# Mutating a helical minibinder against a RimI-like acetylase

## The starting design and its binding site

The target is a ribosomal protein S18 acetylase RimI-like enzyme, and the binder is an 83-residue helical minibinder.

Target sequence: MIQPIRIRRAHAGDAPRLKAILQDSFESTWLPVLTPAAAASYRIEARGARYVEDSLEAFRVAEVEDVVAGFVHWQDDFVEGLHVHGDHRRQGVGRLLMDCAERAMALEGFAAARLETDSFNVASQAFYLGRGYAEQARYPDEEWDSGFTTILYVKRLDRGRDPGAE

Starting design: MEELLERLEELMEALGVDEDMADLIADIVEKKFNKANADEFEEFLERVMDVLESYVGEDEESEELYEEIREVLEEIFEEKEAQ

Folding the sequences together gives this model.
Amino acid sequence: MIQPIRIRRAHAGDAPRLKAILQDSFESTWLPVLTPAAAASYRIEARGARYVEDSLEAFRVAEVEDVVAGFVHWQDDFVEGLHVHGDHRRQGVGRLLMDCAERAMALEGFAAARLETDSFNVASQAFYLGRGYAEQARYPDEEWDSGFTTILYVKRLDRGRDPGAE
Amino acid sequence: MEELLERLEELMEALGVDEDMADLIADIVEKKFNKANADEFEEFLERVMDVLESYVGEDEESEELYEEIREVLEEIFEEKEAQ
């Protein structure tokens, strides 16, 4: 049985769950590639908490059986964040969240959607490539001082049409 | 303004727009109302009508809903110009 996924605005009551989702993303994505010393020196939990508290009103969340399973955050034509809890991966949550962001960007008149991911994150790259994004640039990852490469992905949008109407 | 946005959502759902998309459109209309200048807002509302046109069938009911939506958006634009 496929459970319906509902997309809605985030609200203040979601904050604890959103922070847990960010922590899960750190543990599954970054922690395996950081040295123990680097992992200890980064206070990811506190940074994630600040991000959620600062940006909550701009998030759209996906609910599965009344549980927030993931969220998306974008500004203008740039996807700032897309995170799906490990317990809910490969259930279409990320796809629906990105559909929401891209439909909003197209409605607002943007010709393309942009986002960044890291060169070590093969799963993320495969996900965006499968959605029609293409690599446009690479540059050093200066935020984490990690020595990794950041990849800019871009996808052209079909402005003025709602794909859901089909 | 809140009543107009609620009416807009109801009309879009009646036209066949799914609930999540109708909520998203209304949210963006409110955001643009507060942030865009009048010319940009008018241009945006025209895009909303263009997107919604794909939901209009050959039946009189869908055409009437589409026109009612246009009227609501015109009222919203009038409130924008009154700012």

All structures and outcomes here are computed rather than measured, with each change in binding reflecting how a structure prediction model rates that variant's interface.

The binder rests on the target through its second and third helices. On helix 2, Asp20 forms a salt bridge with the target's Arg6, Asp23 with Arg60, and Asp27 with Arg9 and Arg60. Further along, the binder's Met21, Leu24, Ile25, Ile28 and Lys32 lie against a target helix that presents Cys100, Arg103, Ala104, Leu107 and Glu108. From helix 3, Phe44, Arg47 and Val51 gather around the target's Leu107, while Tyr55 hydrogen-bonds to its Asp162.

Each round mutates the best design so far, called the template, and is compared with it.

## The contact face of helix 2 and outlying positions

Round 1 combines two mutations on binder helix 2, Ile28Val + Lys32Met. Ile28 packs on the target's Ala104 and Glu108, and Lys32 also lies against Glu108. The modelled interaction gets stronger, and the double mutant becomes the template.

Val28 keeps the contact with Ala104, and Met32 still packs on Glu108. The binder's Lys31 now meets Glu108 too, its Lys35 forms a salt bridge with Asp76, and its Asp20 packs on Arg6. The salt bridge from binder Asp18 to Arg103 and the contact from Met21 to Asp162 are lost. A smaller side chain at 28 may let the helix settle differently, but neither mutation is tested alone, so the gain belongs to the pair.

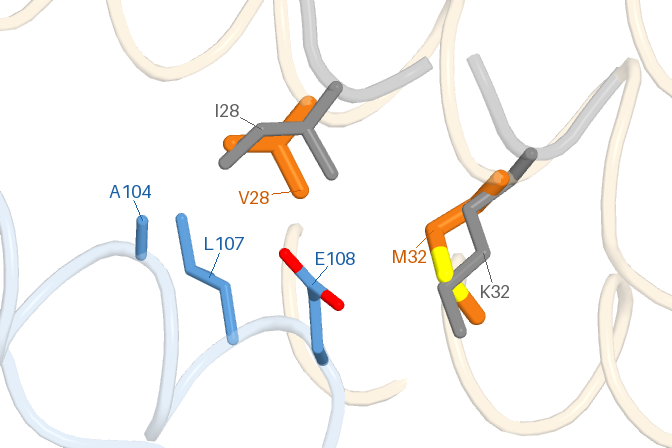
Ile28Val + Lys32Met beside the target's Ala104, Leu107 and Glu108, with old side chains in gray, new ones in orange and target residues in blue. The close-ups each come from a single predicted structure, whose polar contacts are dashed; some don't hold up in repeat predictions, and the text doesn't count them.

Round 2 tests Met21Tyr near the start of helix 2, where the methionine packs on the target's Arg103. The result is a stronger modelled interaction, and Tyr21 is carried forward. The tyrosine keeps the Arg103 contact and also reaches the target's Asp162. An aromatic ring offers a broad surface for an arginine to lie against, and a hydroxyl is at ease among charged groups, which may explain the preference.

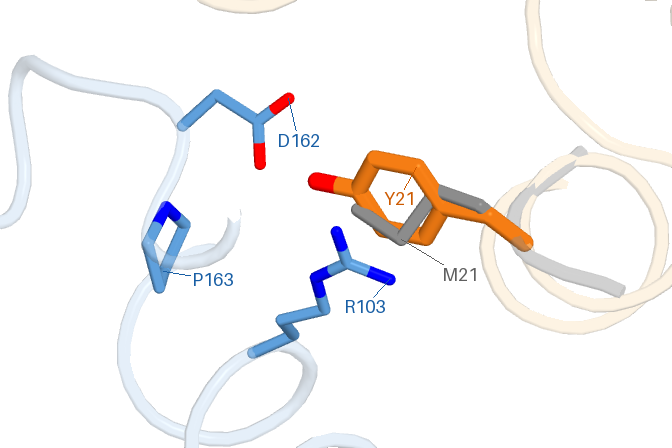
Met21Tyr with the target's Arg103, Asp162 and Pro163.

In round 3, Glu46Gly removes a helix 3 side chain that has no steady contact with the target. The modelled interaction is essentially unchanged, so the template keeps Glu46. Glycine makes no contact either. It generally destabilizes helices, but no such cost shows in this comparison.

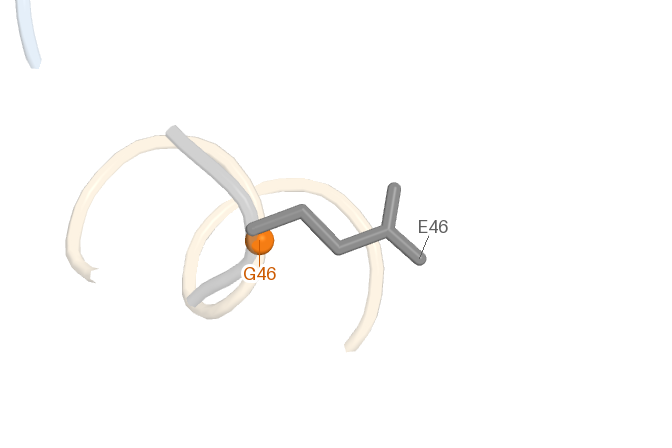
Glu46Gly, with no target residue near enough to be drawn.

Round 4 makes Tyr21Leu, replacing the ring that packs on the target's Arg103 and Asp162. This weakens the modelled interaction, and Tyr21 stays. Leucine only grazes Arg103, and other contacts go too: binder Leu24 with Ala104, Val28 with Glu108, and the hydrogen bond from Tyr55 to Asp162. Since tyrosine outperforms both methionine and leucine, the position seems to reward reach and a flat surface more than hydrophobicity alone.

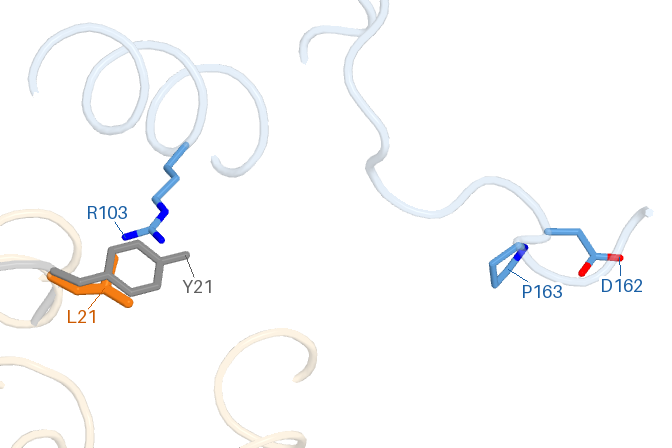
Tyr21Leu with the target's Arg103, Asp162 and Pro163.

Round 5 moves to helix 1 with Met12Gln, at a residue that makes no lasting target contact. The modelled interaction holds at about the same level, and the mutation is not kept. Gln12 also stays clear of the target, which probably explains why a more polar side chain matters so little.

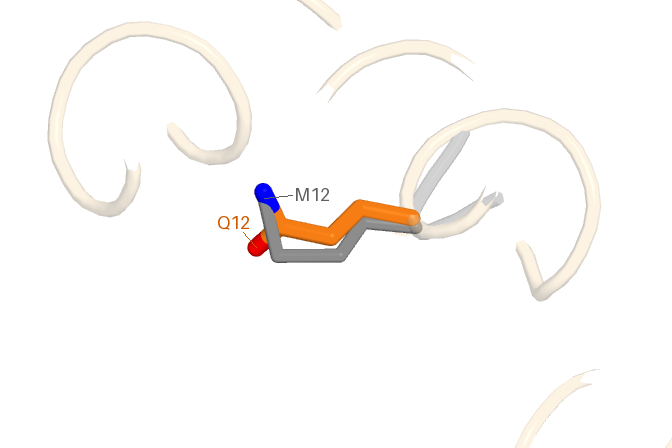
Met12Gln, with no target residue within drawing range.

## Binder positions near the target's Glu108 and Arg9

Round 6 introduces Lys31Leu on helix 2. The template's lysine both packs on the target's Glu108 and forms a salt bridge with it. The modelled interaction becomes much weaker, and Lys31 is retained. The variant cannot be placed on the target with confidence, so its contacts are unknown. Leucine cannot pair with a carboxylate, and the loss of that charge pairing is a plausible cause.

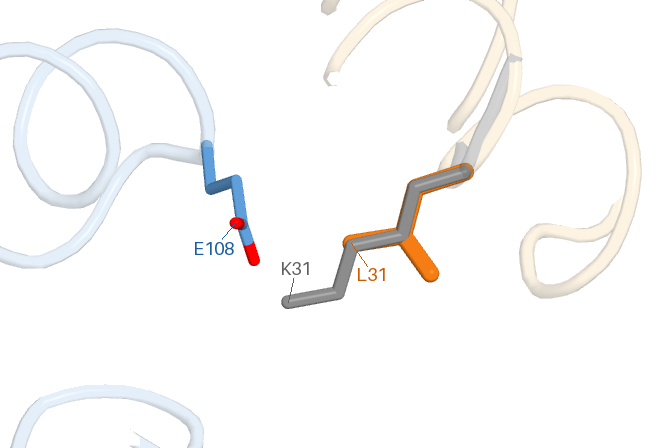
Lys31Leu laid onto the template's pose, next to the target's Glu108.

Round 7 shortens the neighbouring binder residue with Glu30Asp. The glutamate only brushes the target's Arg9. Little changes in the modelled interaction, and the template stands. Asp30 has no steady target contact, suggesting that the original touch contributes little.

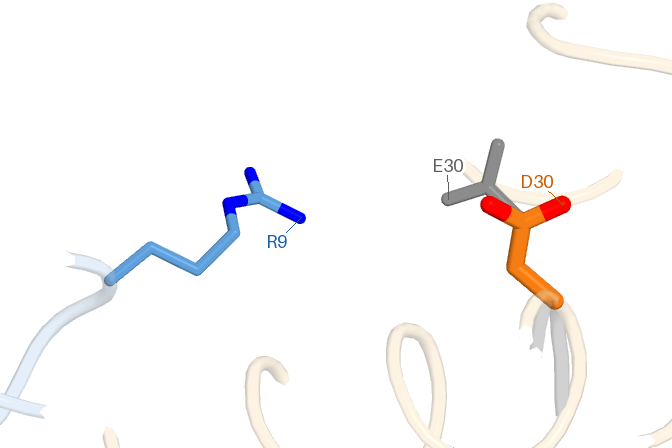
Glu30Asp near the target's Arg9.

Round 8 reverses the charge at the same position with Glu30Arg, again replacing the glancing contact with Arg9. The modelled interaction is neither stronger nor weaker to any clear degree, and Glu30 remains. Arg30 brings a positive charge close to the target's Arg9 without an evident penalty. At the rim of an interface, flexible side chains and solvent may soften such repulsion.

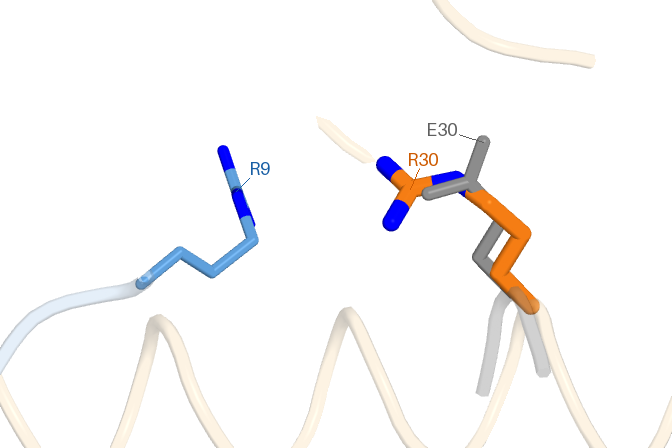
Glu30Arg near the target's Arg9.

## Around the target's Leu107 and Asp76

Round 9 tests Phe44Val on helix 3, where the phenylalanine packs on the target's Leu107. The modelled interaction strengthens, and the variant becomes the template.

Val44 hardly touches Leu107, but the binder's Arg47 now packs on it. Binder Val28 loses its contact with Glu108, and Lys35 loses a salt bridge to the same target residue. Removing the bulky ring may make room for Arg47 to lie against Leu107, although the contacts alone do not clearly account for the gain.

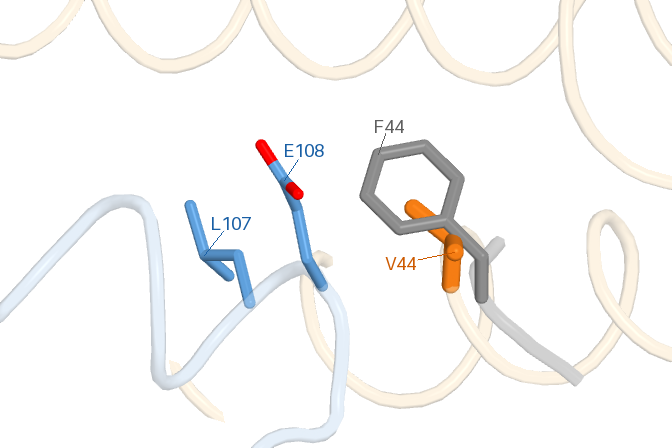
Phe44Val with the target's Leu107 and Glu108.

Round 10 applies Arg47Glu, one helical turn further on. The arginine hydrogen-bonds to the backbone of the target's Leu107 and packs on Leu107 and Gly109. A large drop in the strength of the modelled interaction follows, so Arg47 is kept.

Glu47 still packs on Leu107, but it loses the hydrogen bond to that residue and the Gly109 contact, bonding instead to the backbone of the target's Gly160. The target helix ends here, and the C-terminal end of a helix exposes carbonyl oxygens that suit a positively charged hydrogen-bond donor. Glutamate cannot donate to them and may be repelled by both the carbonyls and the nearby Glu108.

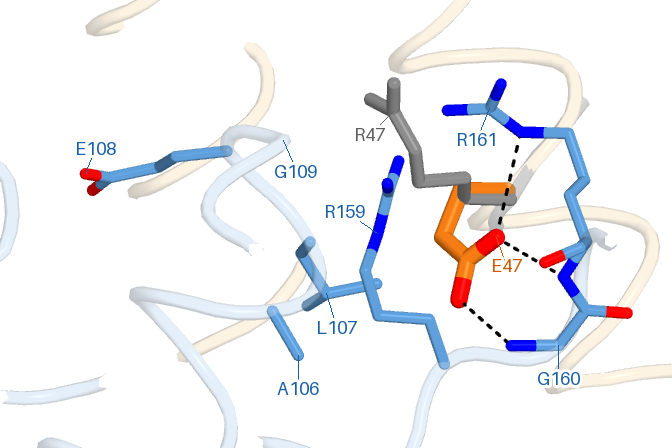
Arg47Glu with the target's Ala106 through Gly109 and Arg159 through Arg161.

In round 11, Lys35Arg alters the helix 2 residue that forms a salt bridge with the target's Asp76. The modelled interaction stays about level, and the template keeps its lysine. Although the charge is preserved, Arg35 makes no steady target contact. The bridge to Asp76 therefore appears dispensable, unlike the lysine at 31.

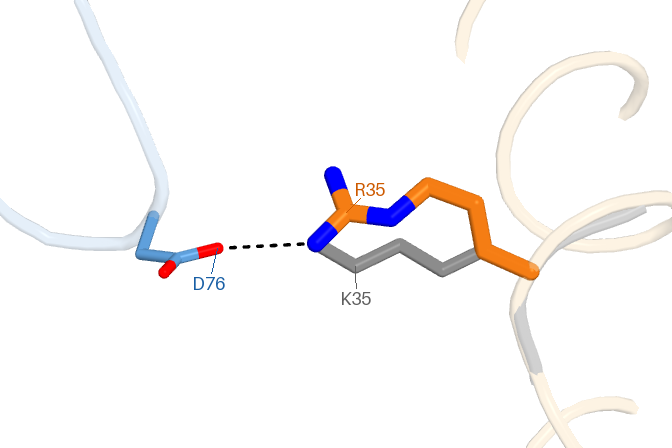
Lys35Arg near the target's Asp76.

Round 12 trims helix 2 with Ile25Val, at a residue that now only skims the target's Leu107. There is no appreciable shift in the modelled interaction, and Ile25 stays. Valine skims Leu107 in the same way, so the missing carbon probably does little work at the interface.

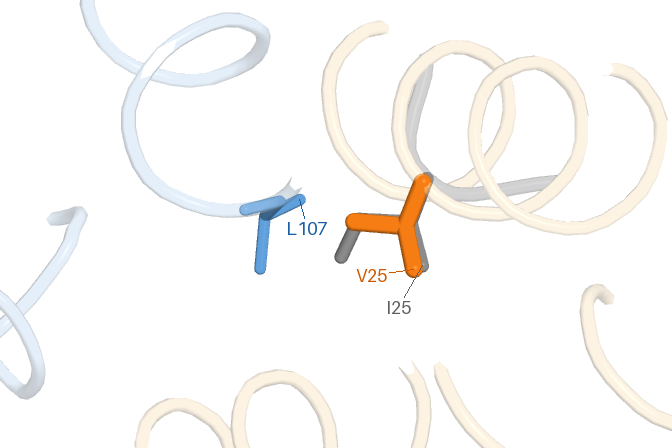
Ile25Val near the target's Leu107.

## The centre and margins of the interface

Round 13 pairs Glu13Ile + Asp50Ala. Glu13, on helix 1, has no steady target contact, and Asp50, on helix 3, is barely in touch with the target's Arg161. The modelled interaction comes out much as before, and neither mutation is adopted. Neither new side chain engages the target, consistent with both positions lying outside the main binding surface.

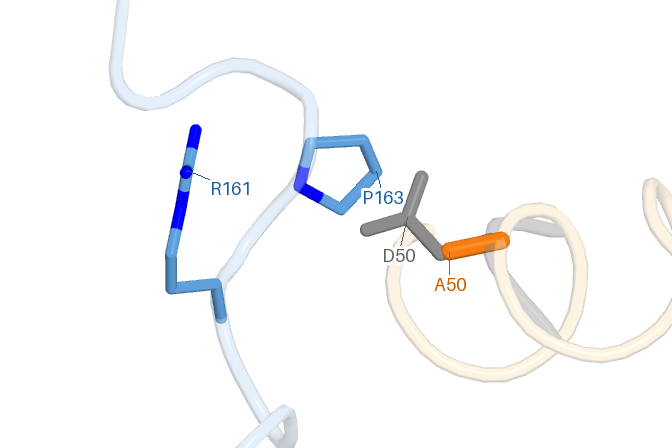
Asp50Ala near the target's Arg161 and Pro163.

Round 14 exchanges one isomer for another with Leu24Ile. The leucine sits in the middle of helix 2's contact face, against the target's Arg60, Cys100 and Ala104. The modelled interaction gets weaker, leaving Leu24 in place.

Ile24 touches the same target residues, and binder Ile25 gains packing on Leu107. However, the binder's Asp20 loses both its packing and its salt bridge with Arg6, and Asp27 no longer packs on Arg9. Isoleucine branches closer to the backbone than leucine does, which may shift the helix enough to disturb the acidic residues on either side.

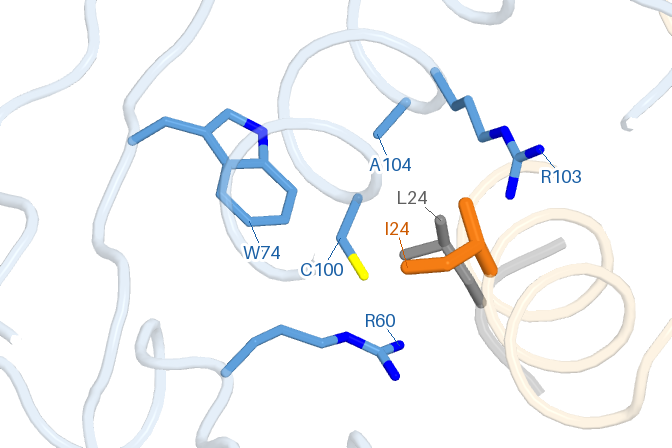
Leu24Ile among the target's Arg60, Trp74, Cys100, Arg103 and Ala104.

Round 15 removes a charge with Glu30Gln, at the binder residue that lightly touches the target's Arg9. The modelled interaction is effectively the same, and the template is unchanged. Gln30 has no persistent target contact. With acidic, basic and neutral side chains performing alike, position 30 seems to contribute little.

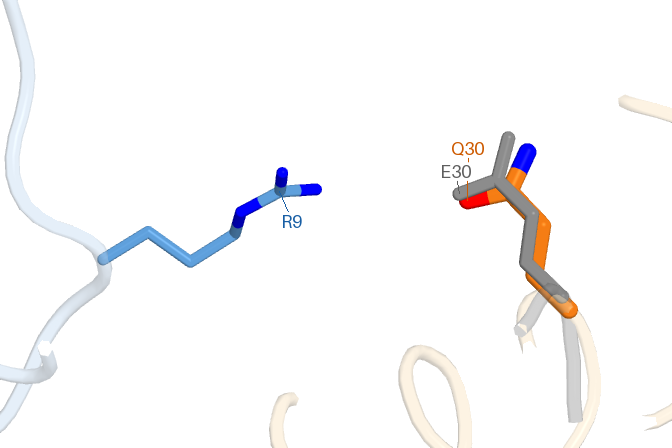
Glu30Gln near the target's Arg9.

## The resulting design

The best design is the template from round 9, carrying Met21Tyr + Ile28Val + Lys32Met + Phe44Val. Its modelled interaction is far stronger than that of the starting design, and its interface is predicted with confidence.

Final design: MEELLERLEELMEALGVDEDYADLIADVVEKMFNKANADEFEEVLERVMDVLESYVGEDEESEELYEEIREVLEEIFEEKEAQ

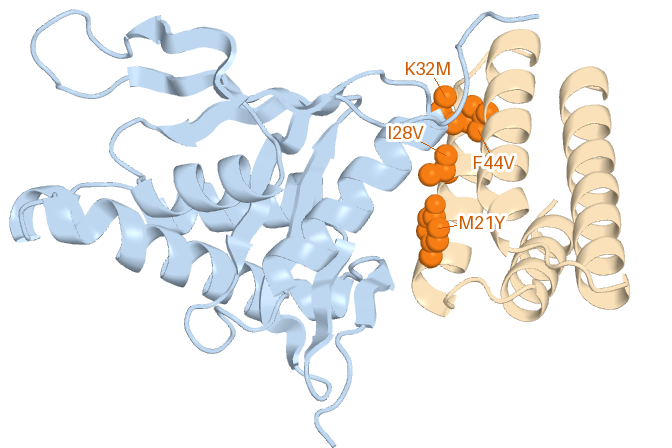
The whole final complex, with the target in pale blue, the binder in pale orange and the side chains that differ from the start as orange spheres.

## What the target wants from a binder

The predictions favor a helix with an acidic edge facing the target's arginines. In the final model, binder Glu19 and Asp20 pair with Arg6, Asp23 with Arg60, and Asp27 with Arg9 and Arg60, while Asp20 also hydrogen-bonds to the backbone of Ile7. These acids are never mutated, so their importance is inferred from their contacts.

Beside that edge, the predictions favor leucine at binder position 24, against the target's Arg60, Cys100 and Ala104, and tyrosine at 21, against Arg103. Val28, on Ala104 and Leu107, and Met32, on Glu108, are supported as a pair. At 44, the smaller valine is preferred to phenylalanine.

The clearest predicted need is for positive side chains at the end of the target helix: the binder's Lys31 to pair with Glu108, and its Arg47 to hydrogen-bond to the Leu107 backbone. The predictions argue most strongly against leucine at 31 and glutamate at 47, and also against leucine at 21 and isoleucine at 24. Binder positions 12, 13, 25, 30, 35, 46 and 50 tolerate the substitutions tried, with no predicted gain.